# A helical minibinder against a PemK/MazF family toxin

The target was a type II toxin-antitoxin system PemK/MazF family toxin from Roseobacteraceae, possibly one domain of it: MQRFMAIKFHPGQGAVVRCDYTKGGFQPPEMVKIRPAVVLCQRPRFRKGLLTIVPLSTSAPAPQMNYHCKVHVGGLPGFPMPECWVKADMIATVSFERVDLFRLSRDRQTGRRTYLEKFLSTHDFEKVQACVRAALNL

The starting design was a 70-residue minibinder: QRDRGGDEEEDEADRWFHTASNFLRRNVGLAAHRRFMALGRTLTTKELIRALLDMVDDPEMREYAREMLQ

Predicted starting complex, target first:
Amino acid sequence: MQRFMAIKFHPGQGAVVRCDYTKGGFQPPEMVKIRPAVVLCQRPRFRKGLLTIVPLSTSAPAPQMNYHCKVHVGGLPGFPMPECWVKADMIATVSFERVDLFRLSRDRQTGRRTYLEKFLSTHDFEKVQACVRAALNL
Amino acid sequence: QRDRGGDEEEDEADRWFHTASNFLRRNVGLAAHRRFMALGRTLTTKELIRALLDMVDDPEMREYAREMLQ
């Protein structure tokens, strides 16, 4: 069984990552699964080891609210749907210890394990930002 | 099949390399990224760290990269 390998470096604004909500501190109805998530903020200059994220879901929300939007992720390892729903009301600031990258196959020429480098398009990221503003009544 | 501990050590080294190469692509440029990928075929980790730091001109960004390499 492959262990969760926490990141040591901020992946960048708009990046799609894996977040482990199962490890203590989160309780239903908060998110409590391992889910893809979108990184909202740029790397902070001073505070290290934290990300602010919103989770992605494959299921359409019911009811759909103004803080939900659909974004194109093009399929993720373990989450094959090309589009996912952003749940901006479930915003969280989490430790790097909860965050991993999506593991891909090894590069055939080098033998190195590769990892998904996925960022939302500018248009989709702007939709996410609008959803966050809606969720926060801003 | 492979030792579980060995697989994890390989994955950690590969994660380091991915992180370093991605840092160069995003913060320096595609040319730096491509050069770093080519160097990764032949250089040791110590040599790669030196090469990465030499590619980063901005002092603030270089300090950030140094933290990443720890």

The site combined a basic patch (target R103, R106, R112 and R113), a largely hydrophobic stretch (target M5, F9, L101 and Y115) and a charged rim (target R3, R43, K48 and E117). The binder's helix 1 ran across it, with helices 2 and 4 on the flanks. All structures and effects described here come from computer prediction and may not reflect real binding.

Each variant was made from the best design so far, called the parent sequence. Residues belong to the binder unless labelled as the target's.

## Helix 1 and the target's arginines

The first variant combined R4->K, E8->D, D14->Y and Y64->H. R4 had no lasting contact, E8 paired with target R3, and Y64 lay against target F9 and R43. D14 formed salt bridges with target R106 and R112 and hydrogen-bonded to the backbone of target R113. The variant was predicted to bind far more weakly than the parent sequence. It could not be placed reliably, so its contacts were unknown. Losing an acid among arginines was one plausible cause.

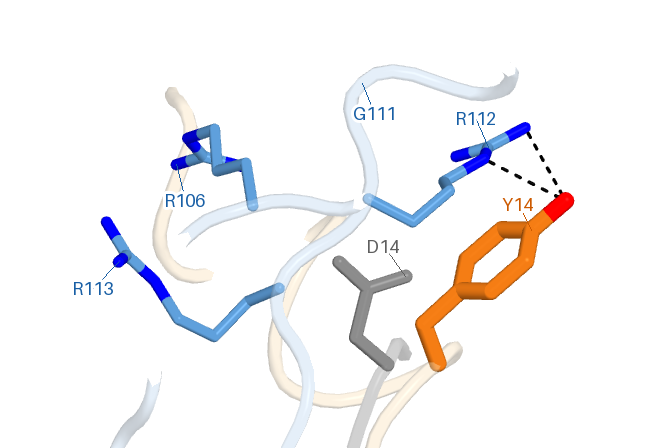
D14->Y near target R106, R112 and R113, with the old side chain in gray, the new one in orange and target residues in blue. Each close-up shows one of several predicted models, with close polar atoms joined by dashes; only those that persist from model to model count as bonds in the text.

Next came E10->A, E12->A, D14->N and R25->E. E10, like D14, had paired with target R106, E12 had grazed target M5, and R25 had paired with target E117. Predicted affinity fell sharply, and no dependable binding position emerged. Removing both partners of target R106 and putting an acid near target E117 could each have hurt.

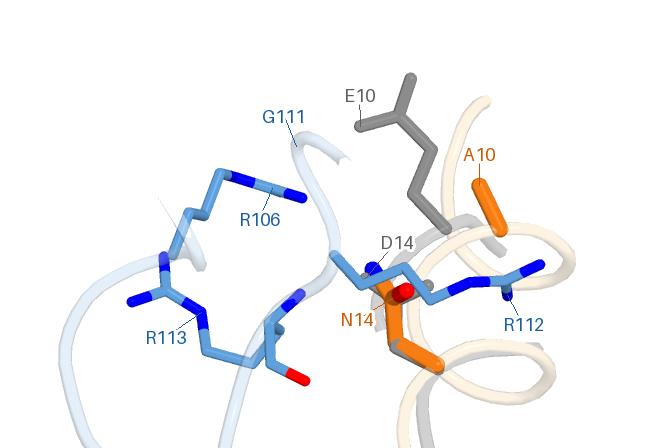
D14->N and E10->A, laid onto the parent's pose, near target R106, R112 and R113.

E12->S, R15->F, F17->Q and F23->L were tried together. R15 had hydrogen-bonded to the target M5 backbone, paired with target D100 and rested on target L101 and Y115. F17 lay against target R112, F23 against target F9, and E12 just reached target M5. The prediction classed the set as strongly affinity-reducing and left its placement uncertain. Phenylalanine could not supply R15's polar bonds, and two aromatic contacts were altered too.

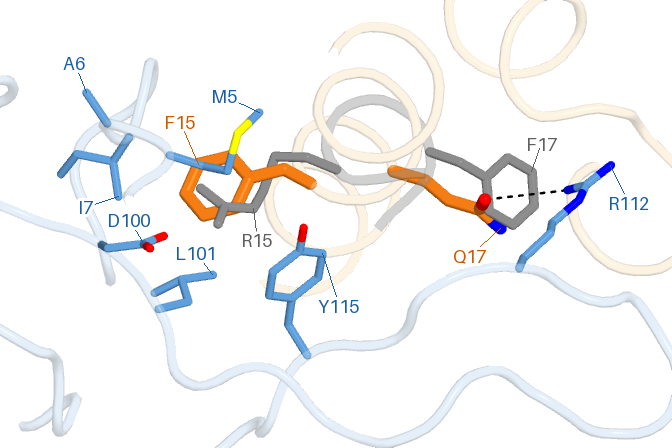
R15->F and F17->Q near target M5, D100, L101, R112 and Y115.

Another variant carried E8->L, E10->P, E12->R and Y64->H, at positions that had met target R3, R106, M5 (lightly), and F9 and R43, respectively. It was modelled as a much weaker binder, with no trustworthy complex. It stripped three acids from a helix facing a basic surface, and the proline may have distorted that helix.

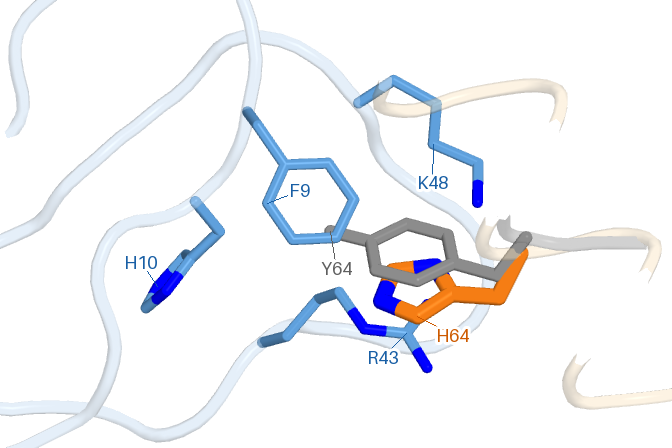
Y64->H, laid onto the parent's pose, near target F9, R43 and K48.

## Helix 1 along the hydrophobic stretch

T19->F alone replaced a small residue that rested against target F9. Predicted affinity went down, and the binder's position became uncertain. A ring might seem suited to this hydrophobic neighborhood, but perhaps it did not fit among the parent's other side chains.

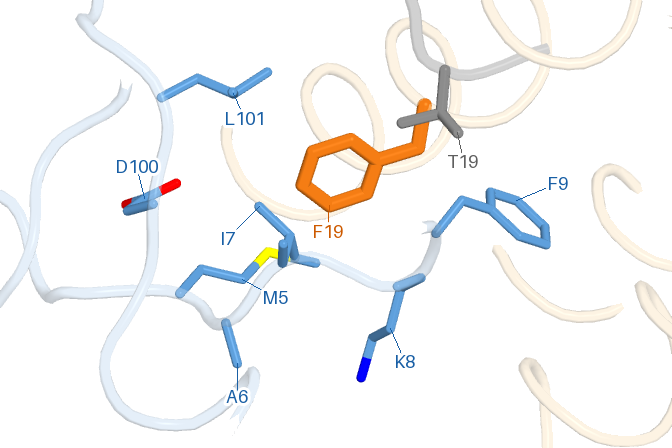
T19->F near target M5, I7, F9 and L101.

R4->T, E8->K, E10->A and R15->P changed one residue without steady contacts and the salt-bridge partners of target R3, R106 and D100. The set was computed to be severely affinity-reducing, and no reliable arrangement was found. A lysine facing an arginine and a helix-breaking proline were both likely liabilities.

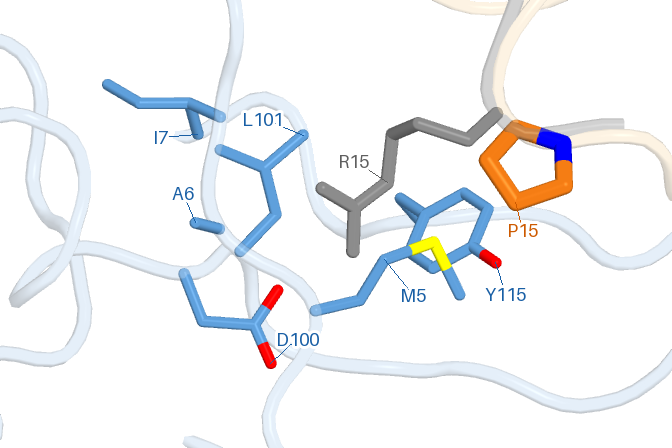
R15->P, laid onto the parent's pose, near target M5, D100, L101 and Y115.

N22->F replaced an asparagine lying against target E117. This variant was predicted to bind more weakly than the parent sequence and had no well-defined placement. A nonpolar ring was probably a poor neighbor for that carboxylate.

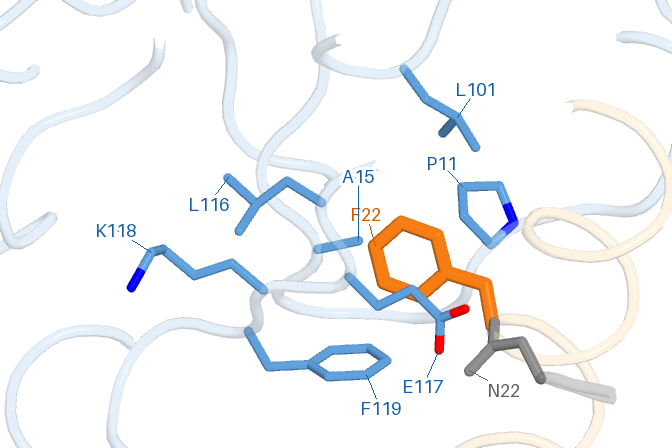
N22->F near target P11, E117 and F119.

R4->H, E12->N, R15->Q and E67->R followed. R4 had no steady partner, E12 brushed target M5, R15 engaged target M5, D100, L101 and Y115, and E67 paired with target K48. Expected affinity dropped, again without a credible complex. The charge reversal facing target K48 may have contributed, but no replacement was isolated.

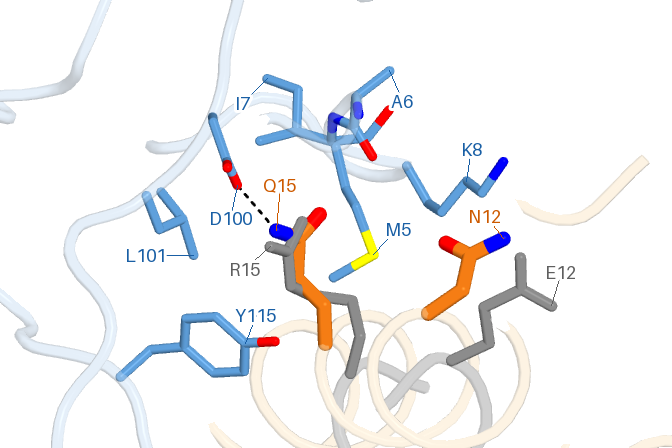
R15->Q and E12->N near target M5, D100, L101 and Y115.

E12->M changed only the glutamate that grazed target M5. The prediction classed it as affinity-enhancing, and it became the parent sequence. M12 only lightly touched target R3 and M5. Elsewhere, H18 gained a hydrogen bond to target E117, R25 lost its salt bridge to that residue, and M68 met target K8. Methionine may have suited its nonpolar neighbor better, though such faint contact hardly explained the gain.

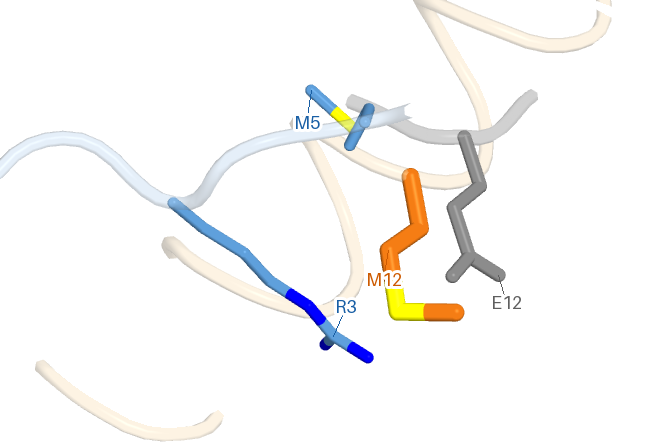
E12->M near target R3 and M5.

## Helix 1 and the flanking residues

E8->D, D14->W, Y64->A and Q70->G were then combined. E8 had paired with target R3, D14 with target R106 and R112, and Y64 had covered target F9 and R43, while Q70 made no steady contact. The variant was predicted to be a far weaker binder and could not be positioned with confidence. Losing D14's charge and Y64's ring were both plausible causes.

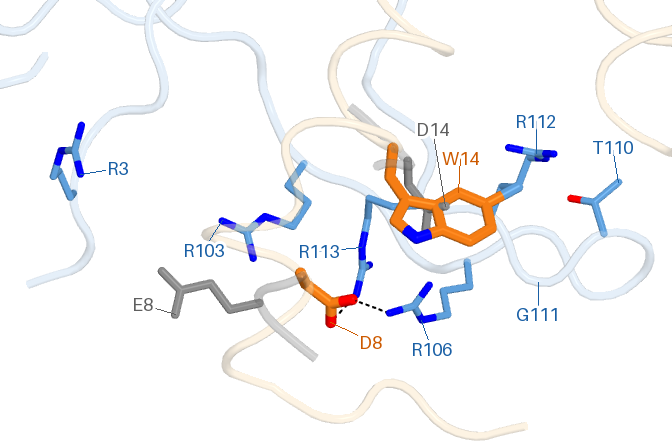
D14->W and E8->D near target R3, R106, R112 and R113.

E10->A, T19->G, E67->Q and M68->R altered the partners of target R106, F9, K48, and K8 and F9, respectively. Computed affinity fell steeply, leaving the binding geometry unresolved. Two acids were gone, an arginine now sat near a target lysine, and glycine may have loosened helix 1.

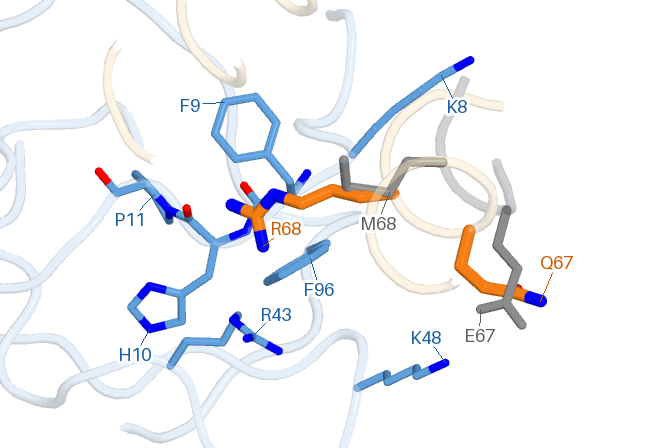
M68->R and E67->Q, laid onto the parent's pose, near target K8, F9 and K48.

In the set D14->V, F17->W, H18->Q and E67->A, the old D14 and F17 had both met target R112. H18 had touched target Y115 and E117, and E67 had paired with target K48. The set was predicted to be strongly affinity-reducing, with no reliable placement. Valine could not reproduce D14's polar bonds, although the other replacements may have shared the blame.

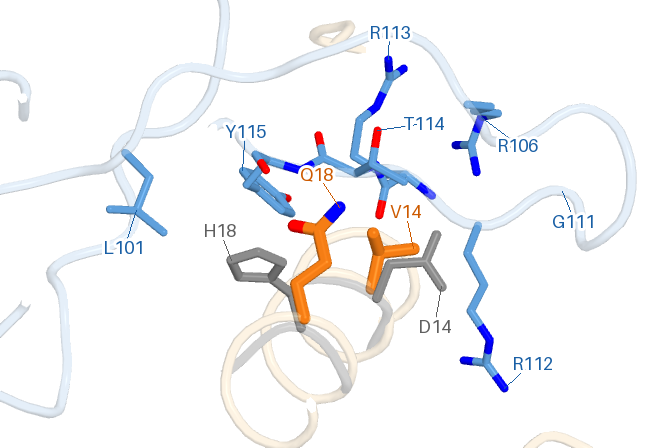
D14->V and H18->Q, laid onto the parent's pose, near target R106, R112, R113 and Y115.

R15->Q, T19->F, N22->R and L43->K came next. R15 had engaged target M5, D100, L101 and Y115, T19 had touched target F9, N22 had hydrogen-bonded to target E117, and L43 had no steady contact. This variant was predicted to bind more strongly and became the parent sequence.

The binder shifted on the target. Q15 kept the bond to the target M5 backbone and hydrogen-bonded to target D100, while F19 nestled among target I7, F9, P11 and L101. R22 paired with target E117 and bonded to the target P11 backbone, and K43 grazed target R112. D11 took over from E8 as the partner of target R3.

T19->F alone, and R15->Q in other company, had appeared in variants predicted to be weaker, so context evidently mattered. Perhaps the shorter Q15 left room for F19 while R22 steadied the new position, but no single replacement could be credited.

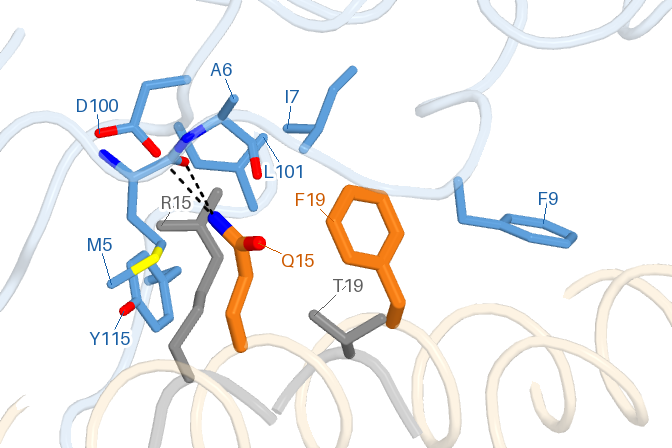
R15->Q and T19->F near target M5, I7, F9, D100 and L101.

## The surroundings of target F9 and R43

Q15->N, F23->L, E60->N and E67->R were made together. Q15 had bonded to target M5 and D100, F23 had touched target F9, and E67 had brushed target K8. E60, in helix 4, paired with target R43 and lay against target F9 and K48. Predicted affinity dropped sharply, and the complex was poorly defined. Asparagine may have been too short at 15, and helix 4 lost two acids near basic target residues.

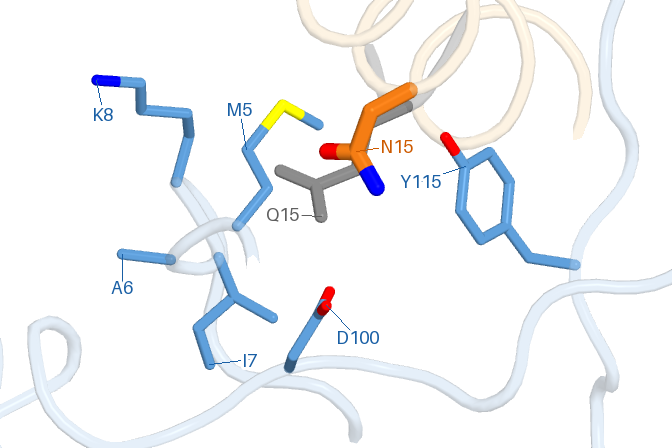
Q15->N near target M5, D100 and Y115.

E60->D alone shortened the partner of target R43. It was classed as roughly affinity-neutral in the prediction and was not carried forward. D60 still touched target F9 and paired with both target R43 and K48, suggesting that either acid could serve here.

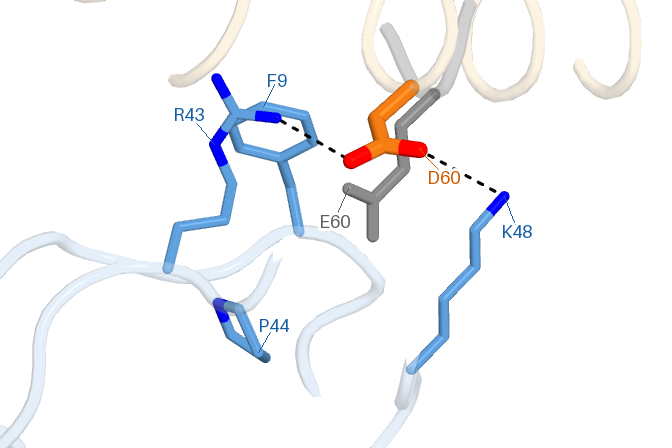
E60->D near target F9, R43 and K48.

D3->E, F17->D, F19->T and R41->A followed. D3 had no steady contact, F17 lay on target R112, F19 sat among target I7, F9, P11 and L101, and R41 touched target Q109. The variant was modelled as a far weaker binder with no dependable placement. Removing two rings probably cost much of the buried surface.

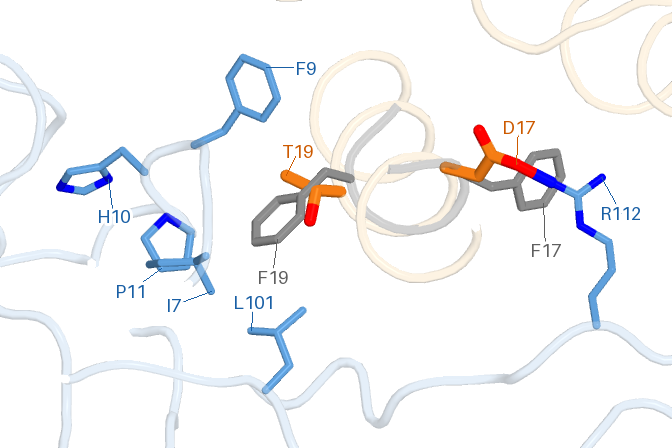
F19->T and F17->D near target I7, F9, L101 and R112.

The next set was R25->K, G40->S, K43->E and D58->Y. R25 had no lasting partner, G40 made a backbone hydrogen bond to target R112, K43 grazed that arginine, and D58 paired with target R43. Expected affinity went far down. K25 gained a salt bridge to target E117 and E43 still grazed target R112, but S40 lost the hydrogen bond and Y58 made no steady contact. Q15's bond to target M5 and F23's contact with target F9 also disappeared. These losses apparently outweighed the new salt bridge.

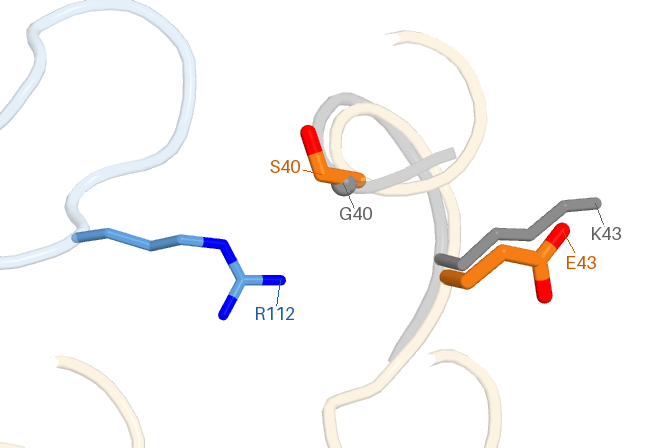
G40->S and K43->E near target R112.

## Helix 1 beside target R103 and R106

D14->E lengthened the acid that paired with target R106, lay against target R112 and R113, and bonded to the target R113 backbone. The prediction classed it as strongly affinity-reducing and gave no trustworthy complex. Because the charge was unchanged, aspartate's short reach seemed to matter. This fitted the poor predictions for all the other variants that replaced D14.

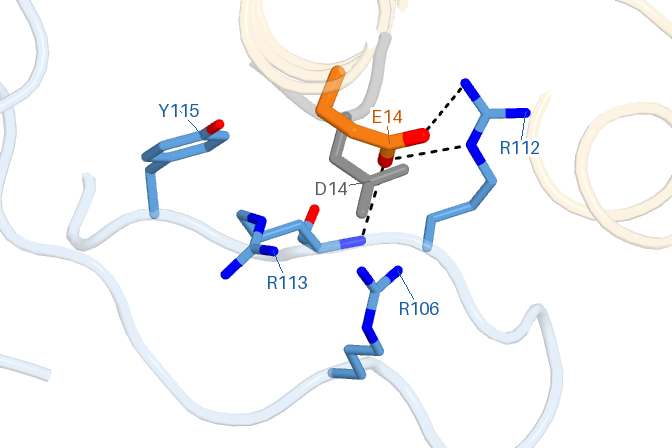
D14->E near target R106, R112, R113 and Y115.

D7->A, D11->E, H18->Y and R41->K were combined. D7 had no steady contact, D11 paired with target R3 and R103, H18 lay against target L101, Y115 and E117, and R41 touched target Q109. The variant was predicted to be a stronger binder and became the parent sequence. E11 kept target R103 and reached target M5, leaving target R3 to E8. Y18 kept the histidine's neighbors, K41 brushed target Q109 and T110, and A7 made no steady contact. A larger ring at 18 or a helix-favoring alanine at 7 may have helped, but the contacts did not settle it.

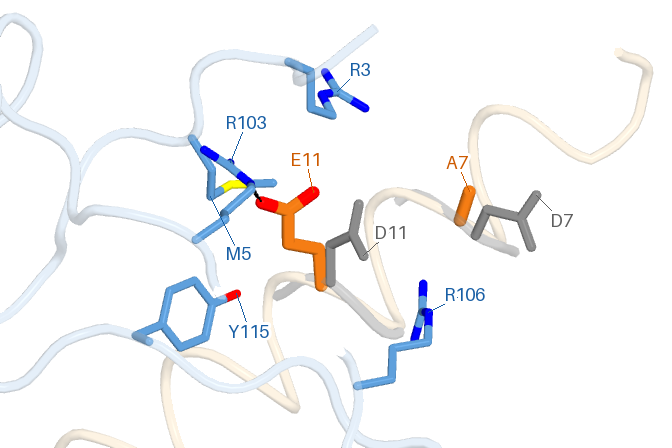
D11->E and D7->A near target R3, M5 and R103.

## The whole interface

That variant was the best overall, with a confidently modelled interface and far better predicted binding than the starting design. It carried D7->A, D11->E, E12->M, R15->Q, H18->Y, T19->F, N22->R, R41->K and L43->K.

Its sequence was: QRDRGGAEEEEMADQWFYFASRFLRRNVGLAAHRRFMALGKTKTTKELIRALLDMVDDPEMREYAREMLQ

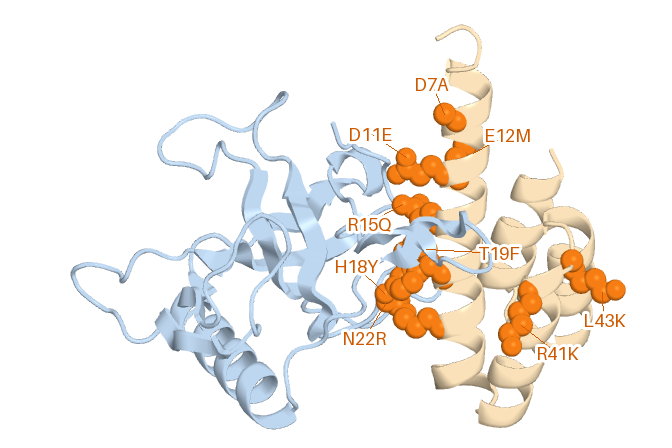
The whole final complex, with the target in pale blue, the binder in pale orange and side chains that differ from the start as orange spheres.

At the basic patch, the predictions favored aspartate specifically at 14, with F17 against target R112 and G40 bonding to that residue. Acids at 8 and 11 met target R3 and R103, while D58 and either acid at 60 faced target R43.

Along the hydrophobic stretch, they favored methionine at 12 beside target M5 and the combination of Q15, F19 and R22. These three offered a hydrogen bond to the target M5 backbone, a ring among target I7, F9 and L101, and a long, basic side chain beside target P11 and E117. Y18 covered target L101 and Y115, while F23, M61 and Y64 surrounded target F9.

The predictions disfavored lengthening D14, placing phenylalanine at 22, and introducing F19 on its own. Sets that removed acids facing the target's arginines, stripped interface rings or put proline in helix 1 also fared poorly, although their individual replacements were not tested apart.